Client: The target is GMP synthase [glutamine-hydrolyzing] subunit A from Halobacterium salinarum.

Target sequence: MTHILVVDNHGQFTHLEHRLLRDMDGVTVDLTDNTTPPADIDADGLVLSGGPTMADIGHCREYLTLDVPILGVCLGHQLIADELGGRIEAGDYGGYADVTVSISDADDPLVGSLAPDTRVWASHADEVVAVPDGFTITAESDICGVEAMGDTDRDLYGVQWHPEVAHTEEGEAVFENFVAICE

Starting minibinder: SLLEEARDREENRRNIRAYAALVREALDAGDMARVARVIYEDGIALVKQLHMSPEAMKVISLIGRAIYIVDQGELTPEAVERFLSQIREVLQ

Here is the predicted structure of the unmutated complex.
Amino acid sequence: MTHILVVDNHGQFTHLEHRLLRDMDGVTVDLTDNTTPPADIDADGLVLSGGPTMADIGHCREYLTLDVPILGVCLGHQLIADELGGRIEAGDYGGYADVTVSISDADDPLVGSLAPDTRVWASHADEVVAVPDGFTITAESDICGVEAMGDTDRDLYGVQWHPEVAHTEEGEAVFENFVAICE
Amino acid sequence: SLLEEARDREENRRNIRAYAALVREALDAGDMARVARVIYEDGIALVKQLHMSPEAMKVISLIGRAIYIVDQGELTPEAVERFLSQIREVLQ
């Protein structure tokens, strides 16, 4: 049994991340608040949810120092980049869209199985424009240069789109691949 | 286009209302096991059918939260009434 914690940053789709993981064989999942003390985190992996603002991410910056794999989704992707020395900028593109994402690293453990490209649903105003040291860009699109990133040495990964919504093709695969990283 | 958006909205609203009616029927029957099954199974099916829009995103968020309540074993008639009321509010 692989135990995943979904850290709630107050996103619209956080409970769908929980639902997808809950439905996977060999997975147990709990939803935890982003104010849960880092010392109380006991899991095989963390999913950092989306949310409305970087001002309300609780202890997520401290969670990045825990010795477990971490997947950031949307805001969670951005907070990983921000904390670890990347750069976030407001994009000119605000809103939501169906987007074709090109997978630039077919060997990446999180998104490589989606190569060469996949159709995703995305909703964001900000974007990662520079990944931190040790990270590679693993996916990109015409509207967002860093759709996915990862550091396989630390097992830290991020996606800018929403794999937890049904409108994203192969969204379950992203969470299945993350669970495999945690095993 | 505006015409496509209006058609998508009407299709969404028809499907949301049909879902809410299934939940209501189960609740009125006093069949809480059926309420839970409808919220979870029919809720997942509805999410897949919806055309994305600000209105749809609100409904999807509500369904996700309701599914979580089912999973936690915390579903009560009062929680179901709140859920149905929230859906009606979104559709106003």

Consultant: All structures and effects here come from comparing computed predictions, not from measurements.

Client: What does V47Y/S53M do to the binder in the first trial?

Consultant: It is predicted to boost binding slightly and becomes the running best. In helix 2, V47 only grazes the target's A166 and H167, whereas the longer tyrosine packs against L16 and A166 and hydrogen-bonds to R19. Binder Y40 loses its packing there. Loop residue 53 goes from brushing target Y96 to no stable contact, so the tyrosine may matter more, but the mutations are not separated here.

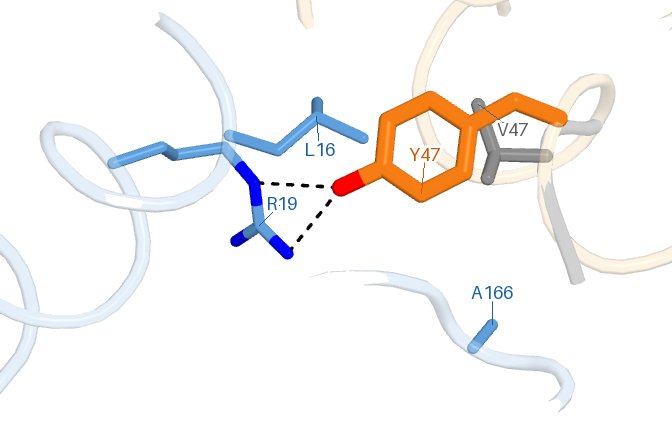
V47Y near target L16, R19 and A166, with the old side chain gray, the new orange and target residues blue. In every panel, a dashed line is a polar contact in that particular model; the text follows the consensus of the predictions, so the two can differ.

Client: What about M57F in helix 3?

Consultant: Predicted binding holds level, so M57 stays. Methionine lies against target Q12, F13 and W121, and phenylalanine against Y96 and W121, apparently an even trade.

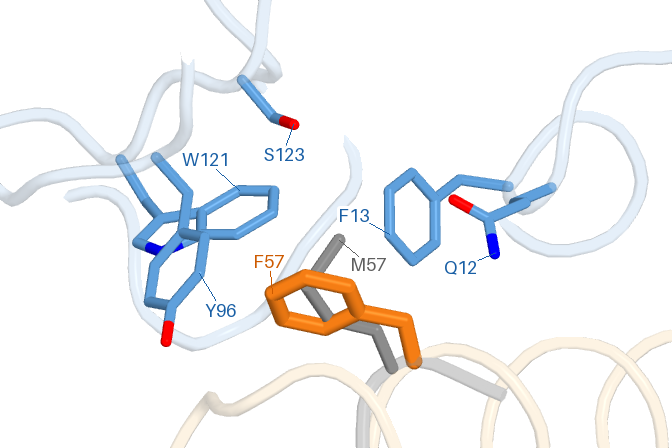
M57F with target Q12, F13, Y96, W121 and S123.

Client: And Y40E in helix 2?

Consultant: This mutation is expected to enhance affinity and is kept. Tyrosine only skims target R19 and D23, while glutamate forms a salt bridge with R22. That attraction seems to outweigh the like charge of target D23 nearby and the loss of binder Y47's hydrogen bond.

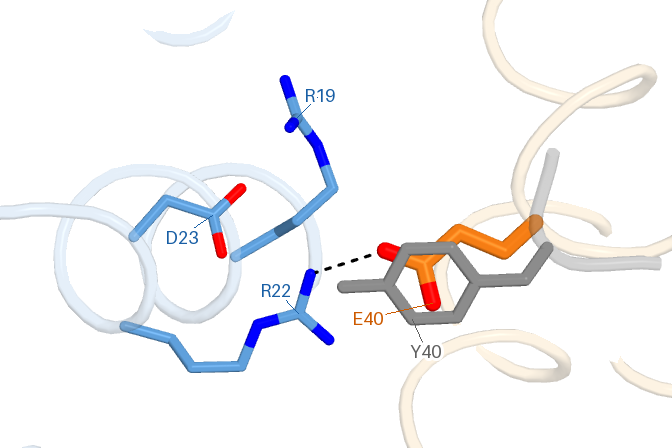
Y40E with target R19, R22 and D23.

Client: How does Y68V fare in helix 3?

Consultant: It is predicted to diminish binding greatly, so Y68 remains. The ring spans target H15, H18 and L31, but valine reaches only H15, probably leaving a broad patch uncovered. Binder K48 and I67 also lose their packing.

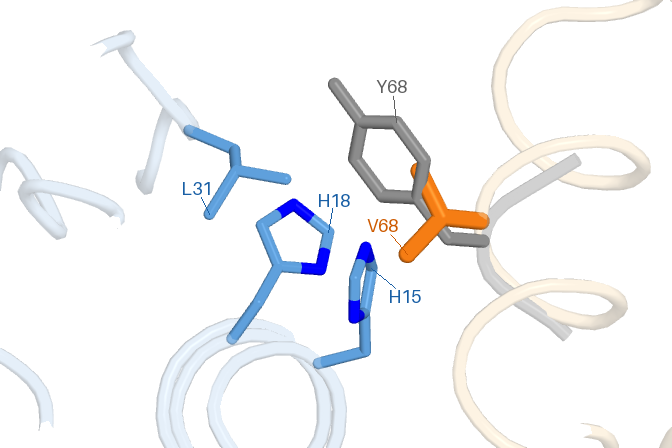
Y68V with target H15, H18 and L31.

Client: And next door, I67Y?

Consultant: Expected affinity hardly moves, and the running best stands. Packing at this position shifts from target R19 to L16, while binder E40 switches its salt bridge from R22 to R19. The rearrangements may cancel out.

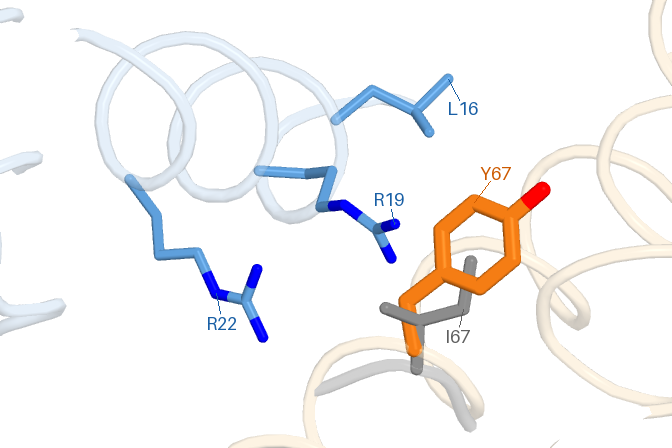
I67Y with target L16, R19 and R22.

Client: What happens with D71S, further along helix 3?

Consultant: Binding is predicted to stay about the same, so D71 is retained. Serine gives up the salt bridge to target R22 and only brushes it and H18. The bridge looks dispensable, perhaps because binder E40 also pairs with that arginine.

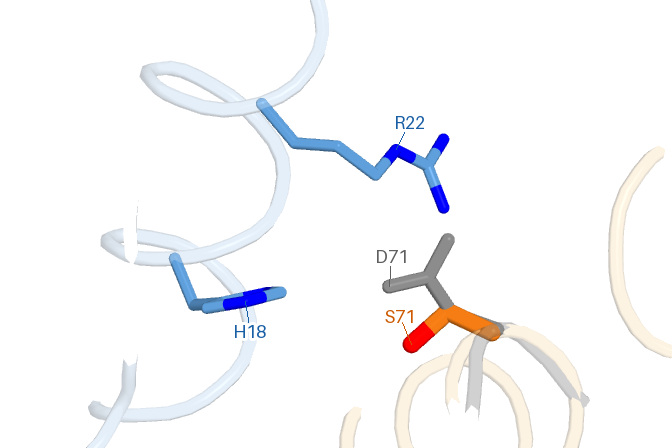
D71S with target H18 and R22.

Client: What about I60M in the same helix?

Consultant: It is expected to reduce affinity and is dropped. Isoleucine rests on target F13, and methionine additionally reaches V165 and H167. The contacts don't explain the loss, though a flexible chain may cost more to hold in place than a branched one.

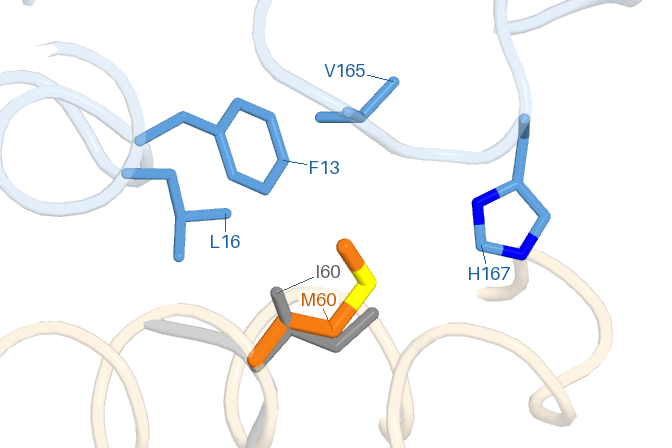
I60M with target F13, L16, V165 and H167.

Client: And P54A, early in helix 3?

Consultant: No real change in binding is predicted, and proline stays. Alanine keeps little of proline's contact with target Y96, suggesting that this packing is a minor contribution.

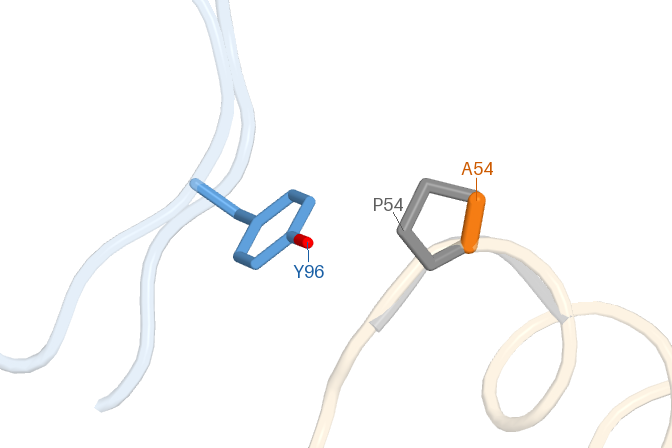
P54A with target Y96.

Client: How does the trial of M53S/R65K go?

Consultant: The pair leaves expected affinity much as it is and is not adopted. Either residue at loop position 53 only grazes target Y96, and lysine in helix 3 leans on target H15 as arginine does. This fits the idea that M53 adds little.

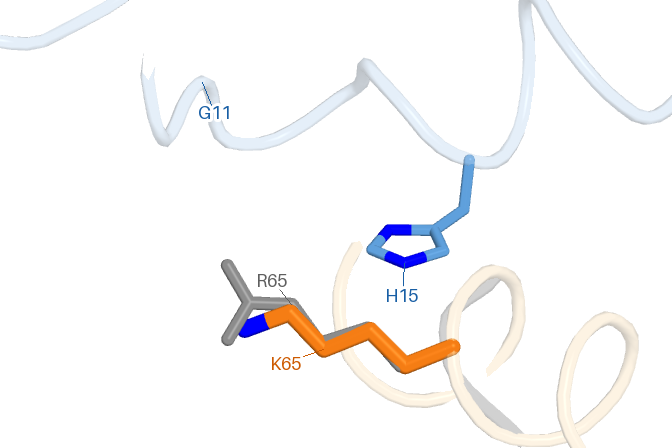
R65K with target G11 and H15.

Client: What does M52P do in the loop?

Consultant: Predicted binding is similar, so M52 remains. Methionine packs against target W121 and H167. Proline keeps H167 and gains a backbone hydrogen bond to Y96, while binder M57 picks up target V165 and H167, possibly compensating.

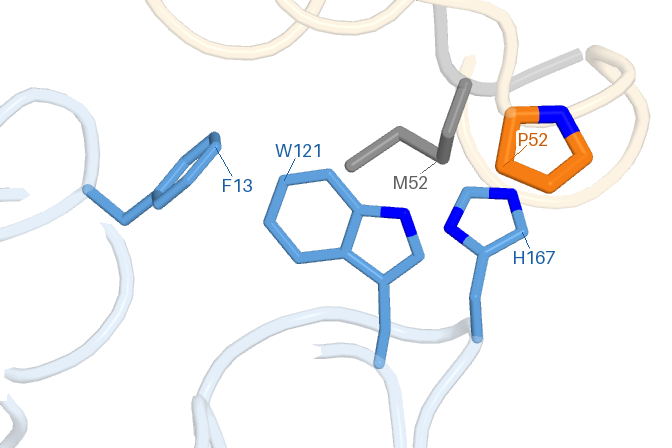
M52P with target F13, W121 and H167.

Client: And L50H, also in the loop?

Consultant: This is expected to reduce affinity sharply and is discarded. Leucine's backbone hydrogen-bonds to target H167, whereas histidine holds no lasting contact, and binder K48 leaves target A166. Since the lost bond comes from the backbone, leucine's side chain may serve to position the loop.

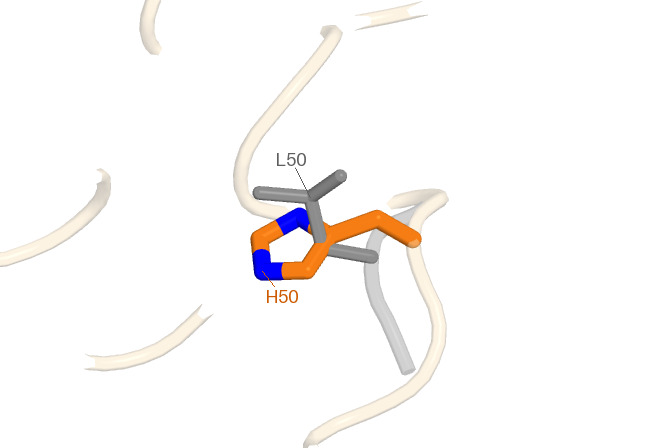
L50H, with no target residue close enough to be drawn.

Client: What about K48F in helix 2?

Consultant: It is predicted to diminish binding greatly, so K48 stays. Lysine lies against target A166, but the phenylalanine variant cannot be placed reliably. A rigid ring may fit poorly here, though that is only a guess.

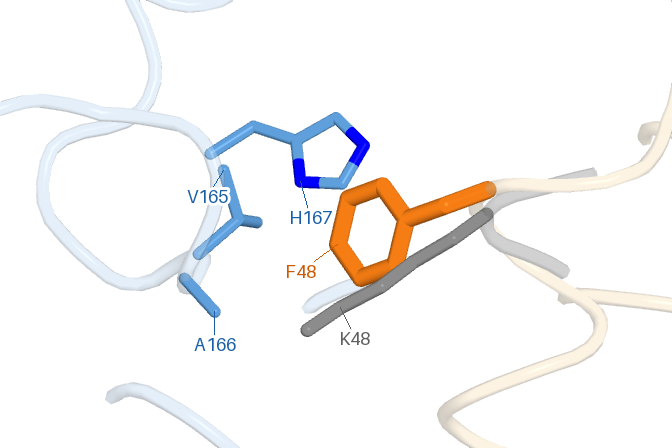
K48F with target V165, A166 and H167, the old binder laid onto the new pose.

Client: And I44Y, a turn earlier?

Consultant: That mutation is predicted to boost binding and joins the running best. Both residues pack against target R19, so the partner is unchanged. A flat aromatic face plausibly suits arginine's planar, positive end better than isoleucine does.

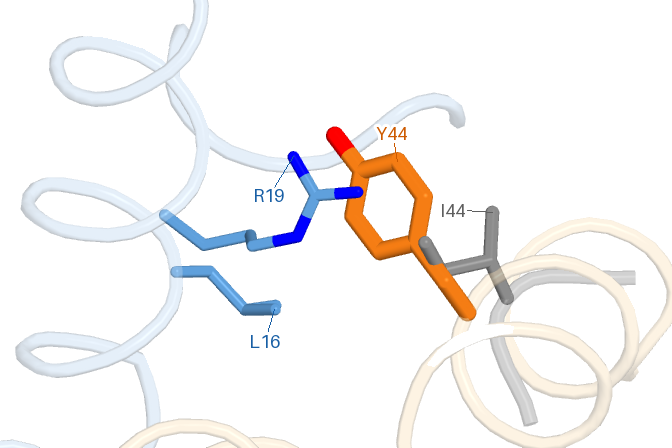
I44Y with target L16 and R19.

Client: Returning to helix 3, what does M57V do?

Consultant: Affinity is expected to hold steady, and methionine is retained. Valine keeps target F13 and W121 and exchanges Y96 for Q12. Together with M57F, this suggests that the position accepts varied hydrophobic shapes.

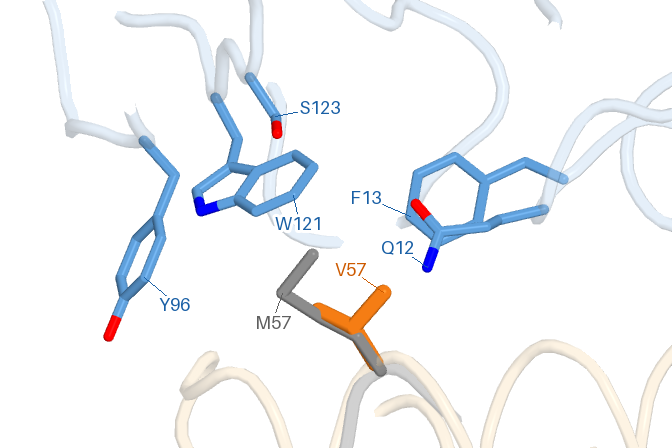
M57V with target Q12, F13, Y96, W121 and S123.

Client: How about D71N?

Consultant: It is expected to reduce affinity greatly and is rejected. Asparagine loses the salt bridge and scarcely meets target R22. Serine loses that bridge without penalty on an earlier running best, so charge alone is an unlikely explanation. Binder K48 also leaves target A166, and binder M57 leaves F13 and Y96, hinting at a wider shift whose cause is unclear.

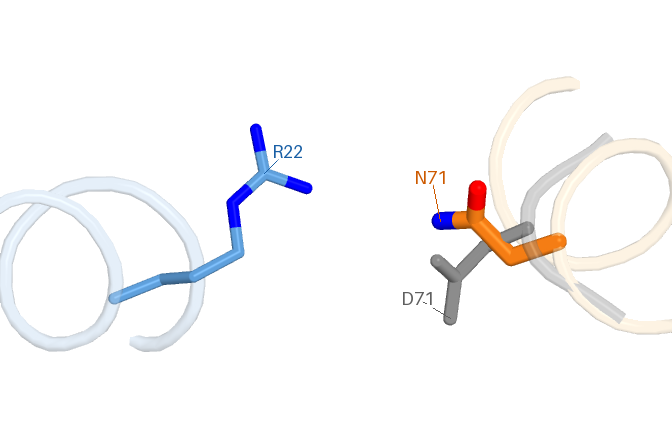
D71N with target R22, the old binder laid onto the new pose.

Client: And Y47E/D71S?

Consultant: Together they leave predicted binding about level, so neither is kept. Y47 packs against target L16, V165, A166 and H167 and hydrogen-bonds to A166's backbone. Glutamate instead makes a salt bridge with R19 and a backbone hydrogen bond to H167. Serine turns the bridge to target R22 into a hydrogen bond. The new polar contacts may offset the lost packing, including that of binder Y44, K48 and M52.

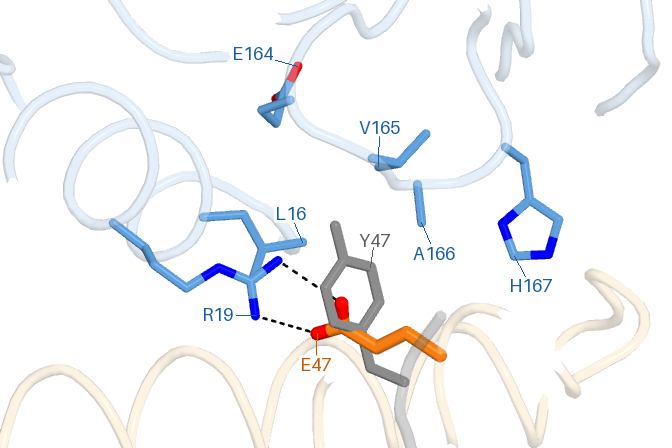
Y47E with target L16, R19, E164, V165, A166 and H167.

Client: Which design is best overall?

Consultant: The one carrying Y40E/I44Y/V47Y/S53M, which is expected to enhance affinity greatly over the start and has a confidently modelled interface.

Final sequence: SLLEEARDREENRRNIRAYAALVREALDAGDMARVARVIEEDGYALYKQLHMMPEAMKVISLIGRAIYIVDQGELTPEAVERFLSQIREVLQ

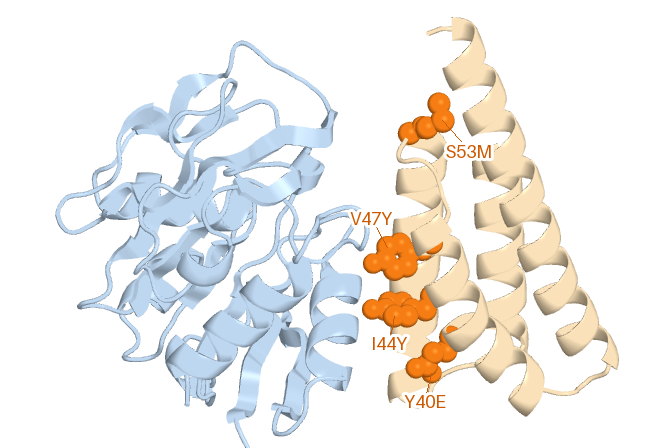
The final complex, with the target pale blue, the binder pale orange and the Y40E/I44Y/V47Y/S53M side chains as orange spheres.

Client: So what does this target want from a binder?

Consultant: The predictions favor an acidic residue at binder position 40, facing target R19 and R22, and a tyrosine at 44 against R19. They also favor a broad ring at binder 68, covering target H15, H18 and L31. Tyrosine at 47 suits target L16 and the V165 to H167 loop, although glutamate is comparable when paired with D71S.

Around the target's aromatic F13, Y96 and W121, the modelled interface is largely hydrophobic, with isoleucine preferred to methionine at binder 60 and more freedom at 52, 54 and 57. Binder K48 and L50 appear worth preserving beside target A166 and H167. The predictions argue against shrinking binder 68 to valine, or placing phenylalanine at 48, histidine at 50 or asparagine at 71, even though serine is tolerated there.